# A nanobody against an Azospirillum phosphatase-like domain

The target is the beta-lactamase hydrolase-like protein phosphatase-like domain-containing protein from Azospirillum.

Target sequence: MPTLSQIADGVYAAGQLHDEDLAELARQGVKVIVNNRPDGEEPGQPTAGHAAEVAAKHGMAYHYIPVGREGPTEQAVDQMAAVLKDAQGPLVAHCRSGARSTNIYQMARARLAGAR

Starting nanobody, numbered sequentially along its chain: QVQLVESGGGLVQPGGSLRLSCAASGSTISGKVIGWYRQAPGKQRELVAHILSERFSNYADSVKGRFTISRDNAKNTVYLQMNSLKPEDTAVYYCNEILQFTISGSGLTPLGSGSWGQGTQVTVSS

Predicted complex (target, then binder):
């Protein structure tokens, strides 16, 4: 079972999420899921495509913004910033452990603070 | 850091009602997971209710249907409405932020919290 940690008001970082975790997050009032974990990192890892279907069944927005070993690309940071700008409620960003999700969140927030 | 102060406890008869308040300062409660806990003498502190958003809350089986947790972000306060009180509800009640937790099909389990306040005593007795 993944541990969720608050990284900002209404924003949480988590490790790998499975179908039952997505269902429970929706029940708890989470509105947005961001998956920062590239498909295929481990055998048996849920695919982003499958997780998107599960999230949709539960009424959550789902965004696949993979962050590889080299860190987030400029495009990934821009995508994350756009998601954060539009988010309409509690958001959970996940990867394998939550560390990459925390990092791209911080970079996206810096991008939003500097936008003008 | 958010600071949380509990109030609203007291002595009530069985079947009575109380509303507890968890007033926050130093930071907003908006977007935080807040839980109400209770601890009877000689027992472990247990989570009795938590709230992630205005519309989504969860309750321990022992209080389900009798207690209601709610949040007023404008007043920076979380409430616990306790109805149909029973002697076994006698305890010191605490609120706290749930900083880390696990999620499973059976619900949210707290792992880490903020600092504990003094709590507010609820006594249900004839």
């Amino acid at each position: 079972m993944p541990t969720l940690s608050q990284i900002a008001d209404g924003v949480y970082a988590a490790g790998q999420l499975h179908d039952e975790d997505l269902a429970e997050l929706a029940r708890q009032g989470v509105k947005v899921i961001v998956n920062n974990r590239p498909d295929g990192e481990e055998p048996g890892q849920p695919t982003a495509g499958h997780a998107a279907e599960v999230a949709a069944k539960h009424g959550m927005a789902y965004h696949y913004i993979p962050v590889g070993r080299e860190g987030p690309t400029e495009q990934a940071v821009d995508q994350m910033a756009a998601v954060l700008k539009d988010a309409q409620g509690p958001l959970v960003a996940h990867c394998r452990s939550g560390a990459r999700s925390t990092n791209i969140y911080q970079m996206a927030r810096a991008r939003l603070a500097g936008a003008r | 850091q958010v600071q949380l102060v509990e109030s609203g406890g007291g002595l009530v008869q069985p079947g009575g009602s109380l509303r507890l308040s968890c007033a926050a300062s130093g930071s907003t409660i908006s977007g935080k997971v807040i839980g109400w806990y209770r601890q009877a003498p000689g027992k472990q502190r247990e989570l009795v209710a938590h709230i992630l958003s205005e519309r989504f809350s969860n309750y321990a089986d022992s209080v389900k249907g009798r207690f209601t947790i709610s949040r007023d972000n404008a007043k920076n306060t979380v409430y616990l409405q306790m109805n149909s009180l029973k002697p076994e509800d006698t305890a010191v009640y605490y609120c706290n932020e749930i900083l880390q937790f696990t999620i499973s099909g059976s619900g949210l389990t707290p792992l880490g919290s903020g600092s504990w306040g003094q709590g507010t005593q609820v006594t249900v007795s004839s």

All structures and effects on binding described here are computed rather than measured, and reflect how a prediction rates each interface.

## The target's L4 and Y12 and their surroundings

The first mutant, N58F/F101D, has much weaker predicted binding than the starting design. At the start, the binder's N58 only grazes a target helix, while F101 in CDR3 forms a backbone hydrogen bond with target L4 and rests against L4 and Y12. The mutant cannot be placed reliably on the target. A carboxylate probably suits this hydrophobic surface poorly, though the two substitutions cannot be judged separately.

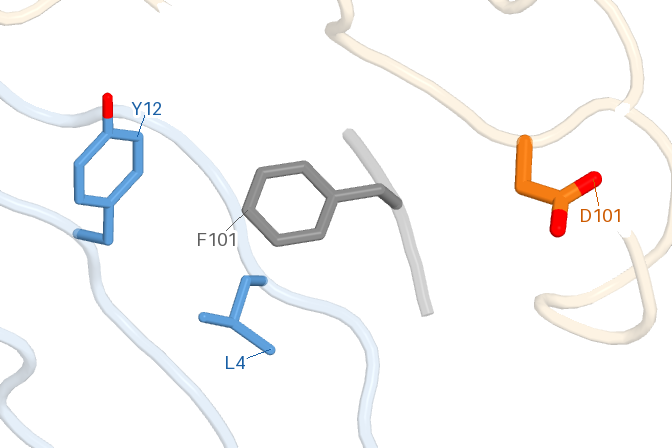
F101D beside target L4 and Y12, with the mutant laid onto the earlier pose, the old side chain gray, the new one orange and target residues blue. Throughout, dashed lines are the polar contacts of just the one model drawn; only those that persist from model to model count as bonds in the text.

L52F, in CDR2, makes predicted binding stronger and becomes the running best. The leucine lies against target Q28 and G29, whereas the phenylalanine keeps Q28 and reaches Y12, V30 and P90. The larger ring appears to cover more nonpolar surface, outweighing the loss of packing between binder Q100 and target S5.

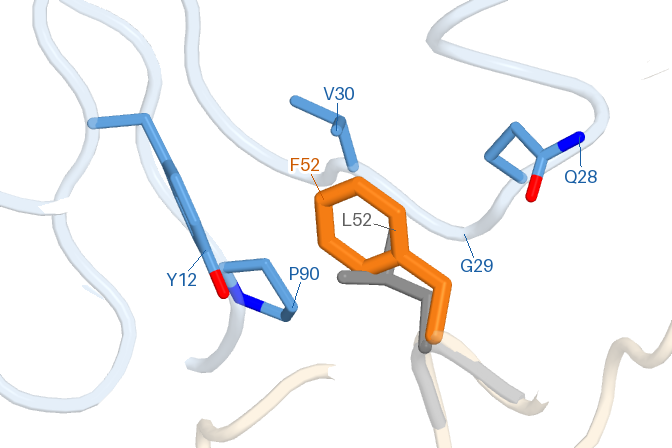
L52F among target Y12, Q28, G29, V30 and P90.

With F101M/S104H/L108K, predicted binding is much weaker. In the running best, F101 meets target L4 and Y12, S104 touches target M1, and L108 skims target Q28. The mutant has no dependable pose, so contacts cannot show which substitution is responsible.

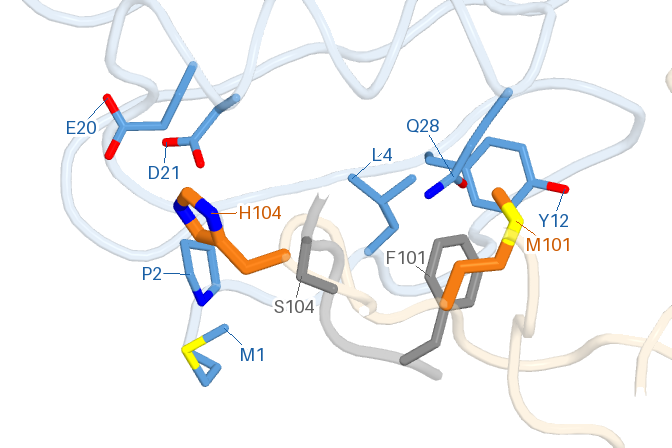
F101M and S104H with target M1, P2, L4, Y12, E20, D21 and Q28.

G31E/F56L/F101S also gives much weaker predicted binding, and again the pose is uncertain. Beforehand, the backbone of binder G31 hydrogen-bonds to target G10 and Y12, and binder F56 covers target R27, Q28 and G29. Removing two aromatic rings and adding a charge at a close backbone approach could each be costly.

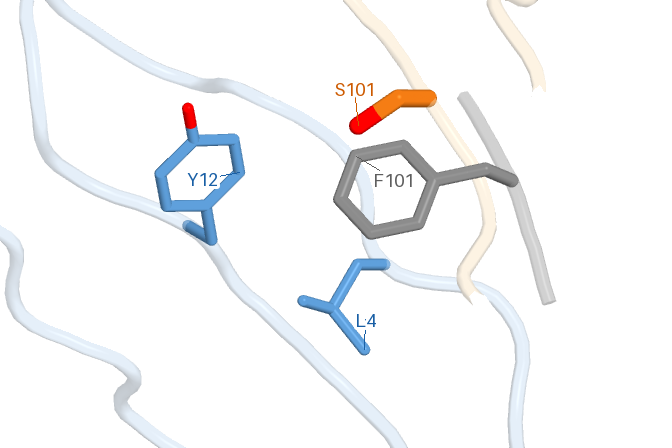
F101S beside target L4 and Y12.

F101W alone leaves predicted binding much weaker. No reliable pose emerges, but this time the loss belongs to position 101. Tryptophan is aromatic too, so the site beside target L4 and Y12 seems sensitive to size or shape as well as chemical class.

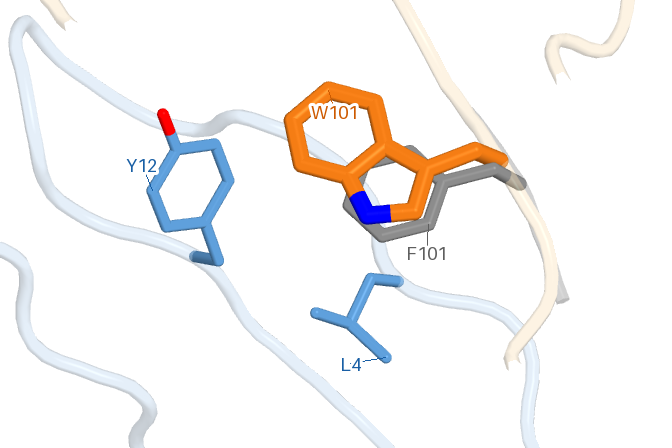
F101W against target L4 and Y12.

## The helix end at Q28 and the stretch from L4 to G10

R55V/F56S/L99R brings much stronger predicted binding and becomes the running best. Binder R55 sits close to target K31, and valine removes that pairing of positive charges while making little contact itself. S56 gives up the ring's broad coverage but touches target Q28 and hydrogen-bonds to it. R99 keeps the backbone pairing with target Q6 and adds a side-chain hydrogen bond to that residue's backbone.

Elsewhere, binder K32 settles against target D9, and binder Q100 shifts its packing from target T3 to S5. Relief of repulsion and better polar pairing are both plausible causes, but no substitution is isolated.

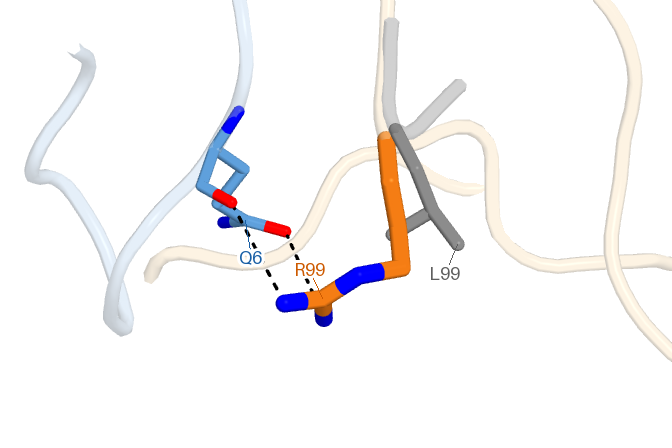
L99R beside target Q6.

Predicted binding is much weaker for G31D/S53T/F101W. D31 loses the backbone hydrogen bond to target G10, and its neighbor K32 no longer rests against target D9, perhaps because the two aspartates repel. T53 keeps serine's hydrogen bond to the backbone of target Q28. W101 retains the contacts with target L4 and adds Y12, yet its earlier result alone makes it a suspect too.

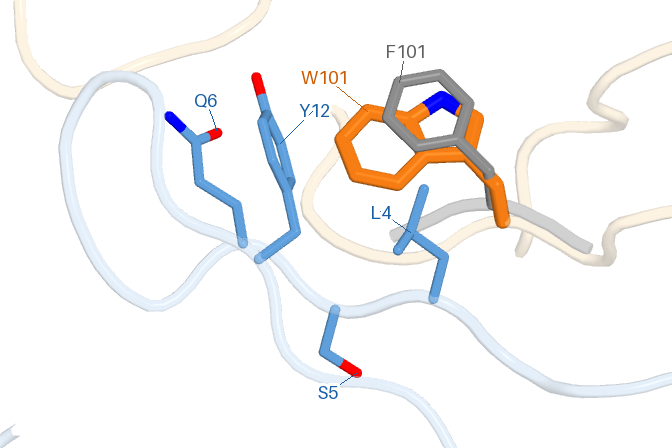
F101W with target L4, S5, Q6 and Y12.

G31L/F101L/L108A leaves predicted binding about the same, and the running best stays. L31 keeps the backbone bond to target G10 and trades the one to Q6 for packing against D9 and G10. L101 keeps its backbone pairing with target L4 but loses the side-chain contact, and A108 still touches target Q28. Binder E97 gains a hydrogen bond to target Q6 while approaching the like-charged D9. Gains and losses may cancel, so none of these substitutions is necessarily neutral alone.

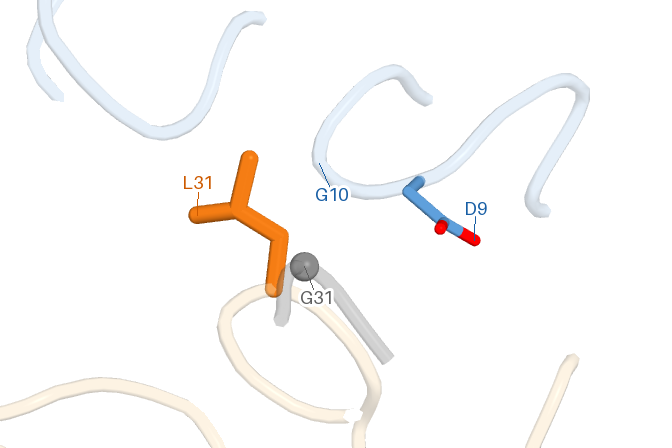
G31L beside target D9 and G10.

For R99G/F101Y, predicted binding is much weaker. Both positions keep their backbone pairing, and Y101 still lies against target L4. Glycine loses arginine's extra hydrogen bond to target Q6, and binder K32 loses its packing with target D9, although binder G105 gains a bond to target R27. Glycine may loosen the paired strand, or the tyrosine hydroxyl may be hard to accommodate.

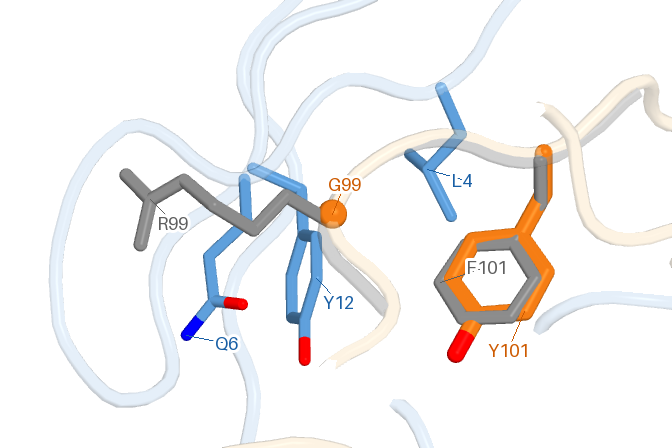
R99G and F101Y with target L4, Q6 and Y12.

The reversion F52L makes predicted binding weaker. Leucine retains target Y12 and Q28 but loses L4 and V30. Nearby, binder S56 moves its hydrogen bond from target Q28 to the backbone of R27, and binder N58 bonds to both. These polar contacts apparently do not make up for the ring's hydrophobic reach.

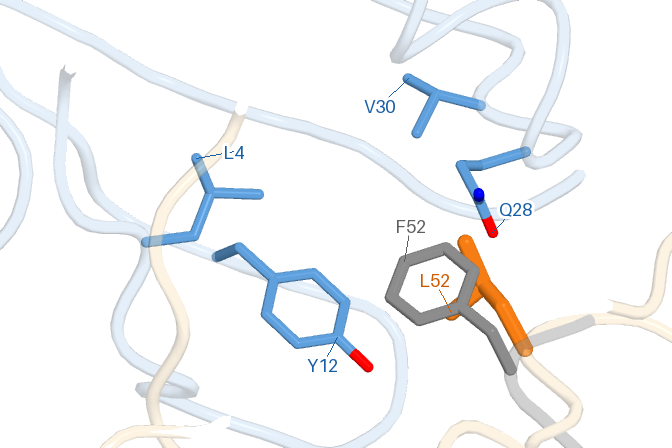
F52L among target L4, Y12, Q28 and V30.

G31V/F101Y/S104G has much weaker predicted binding. V31 touches target A8 and D9 but lacks glycine's backbone bonds to Q6 and G10. Y101 keeps only the backbone pairing with target L4, and position 104 remains peripheral. Binder K32 loses its packing and salt bridge with target D9, which pairs with binder R71 instead. New contacts from binder V33 and F52 to target Q6 and Y12, respectively, also suggest a shifted pose, possibly because a β-branched residue fits position 31 poorly.

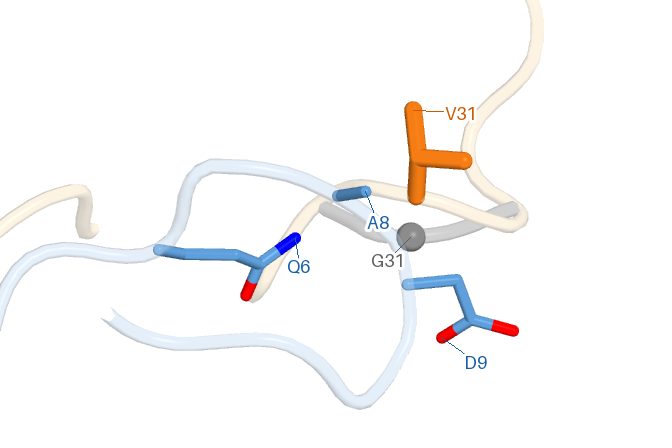
G31V with target Q6, A8 and D9, the old binder laid onto the new pose.

## The target's N-terminus and the helix face from D21 to L25

I103V/S104V/G107R makes predicted binding much weaker. Binder I103 pairs its backbone with target P2 and nestles among P2, L4, D21, E24 and L25. Valine loses that pairing and touches only target M1 and E24, while V104 and R107 find no lasting partner. Contacts around target Q28 also rearrange, and binder K32 loses its packing with target D9. Displacement of the anchor at 103 is a likely cause, though any of the substitutions could move the loop.

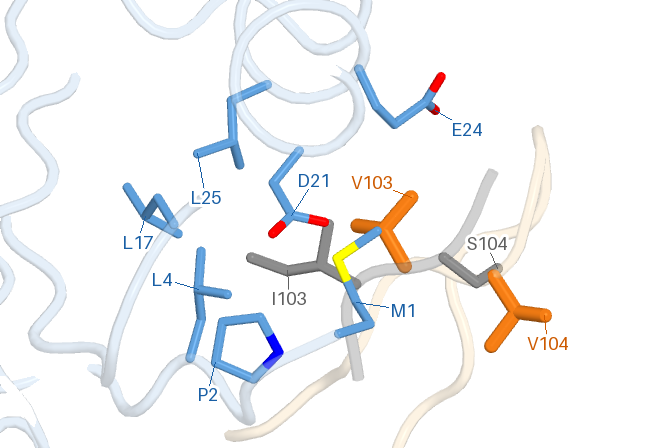
I103V and S104V with target M1, P2, L4, L17, D21, E24 and L25.

Predicted binding is also much weaker with F101M/I103M/L111W. M101 keeps target L4 and adds Y12, M103 keeps isoleucine's partners except target E24, and W111 makes fuller contact with target T3 than leucine does. The contacts do not explain so large a loss.

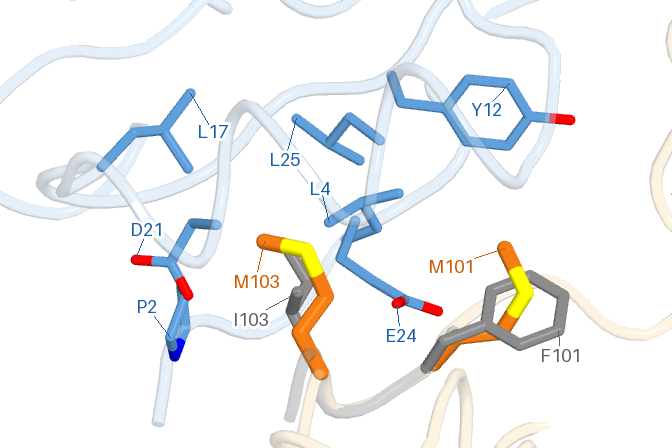
F101M and I103M with target P2, L4, Y12, L17, D21, E24 and L25.

T102S/S106G gives stronger predicted binding and becomes the running best. Threonine rests against target M1, whereas serine only brushes M1 and P2. Position 106 has no persistent target contact before or after. No added contact accounts for the gain, although smaller side chains might let CDR3 settle more easily around its I103.

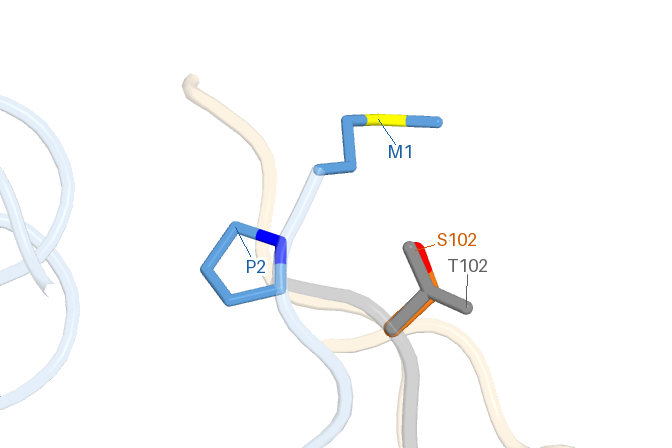
T102S beside target M1 and P2.

## The patch between Y12 and V30

F52L, made on this running best, has much weaker predicted binding. The ring's contacts with target L4, Y12, Q28 and V30 give way to Q28 and P90. Binder G31 and V33 pick up target Y12, and binder S56 again moves its hydrogen bond from target Q28 to R27, apparently without compensating.

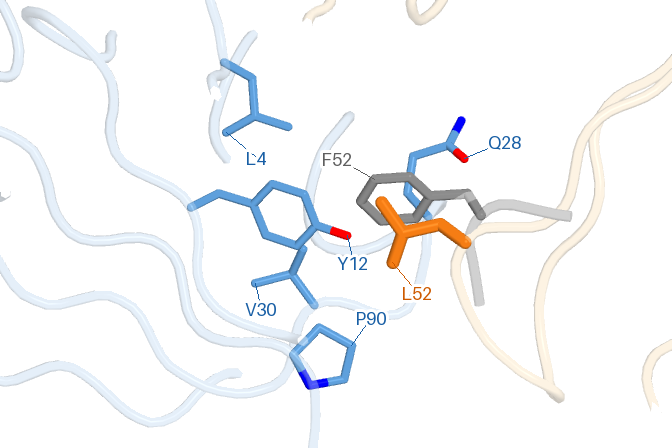
F52L with target L4, Y12, Q28, V30 and P90.

With F52I, predicted binding is likewise much weaker. Isoleucine touches only target Q28, losing L4, Y12 and V30. Together with the leucine mutants, this suggests that the patch needs the reach and flat face of a ring as well as hydrophobicity.

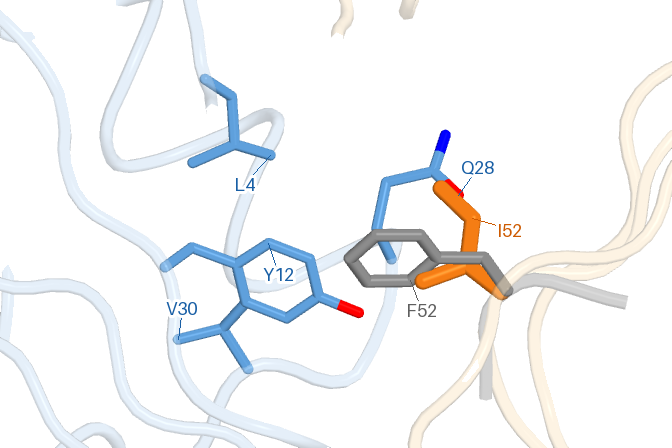
F52I among target L4, Y12, Q28 and V30.

## The interface as a whole

The best design overall carries L52F/R55V/F56S/L99R/T102S/S106G, and its predicted binding is much stronger than that of the starting nanobody, with a confidently modelled interface.

Final sequence: QVQLVESGGGLVQPGGSLRLSCAASGSTISGKVIGWYRQAPGKQRELVAHIFSEVSSNYADSVKGRFTISRDNAKNTVYLQMNSLKPEDTAVYYCNEIRQFSISGGGLTPLGSGSWGQGTQVTVSS

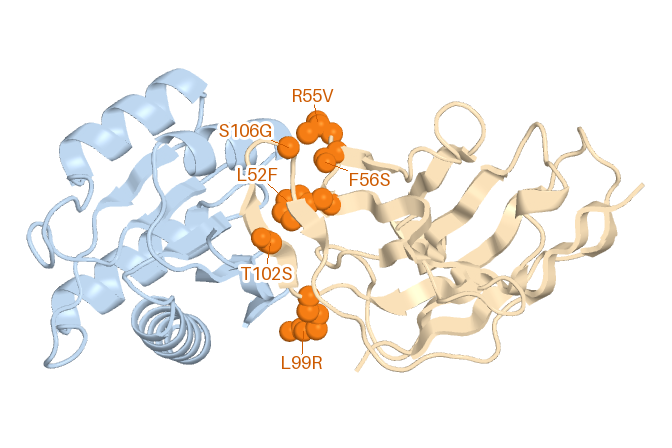
The final complex, with the target pale blue, the binder pale orange and side chains that differ from the start as orange spheres.

The predictions favor a CDR3 that runs along the target's N-terminal stretch, pairing the backbones of binder positions 99, 101 and 103 with target Q6, L4 and P2, while binder Q100 hydrogen-bonds to target S5. Phenylalanine suits 101, with leucine tolerated in one combination, and isoleucine suits 103, between the target's strand and helix. The clearest preference is for phenylalanine at binder position 52, spanning target L4, Y12, Q28 and V30.

Around this core, the predictions favor a binder position 31 that keeps its backbone bond to target G10, and a salt bridge from binder K32 to target D9. Uncharged V55, small polar S56 and long polar R99 are supported as a group, as are the small S102 and G106.

They disfavor leucine or isoleucine at 52 and tryptophan at 101. On the less direct evidence of combined substitutions, they also argue against aspartate, serine, methionine or tyrosine at 101, valine or methionine at 103, aspartate or valine at 31, glycine at 99, and a positive charge beside target K31.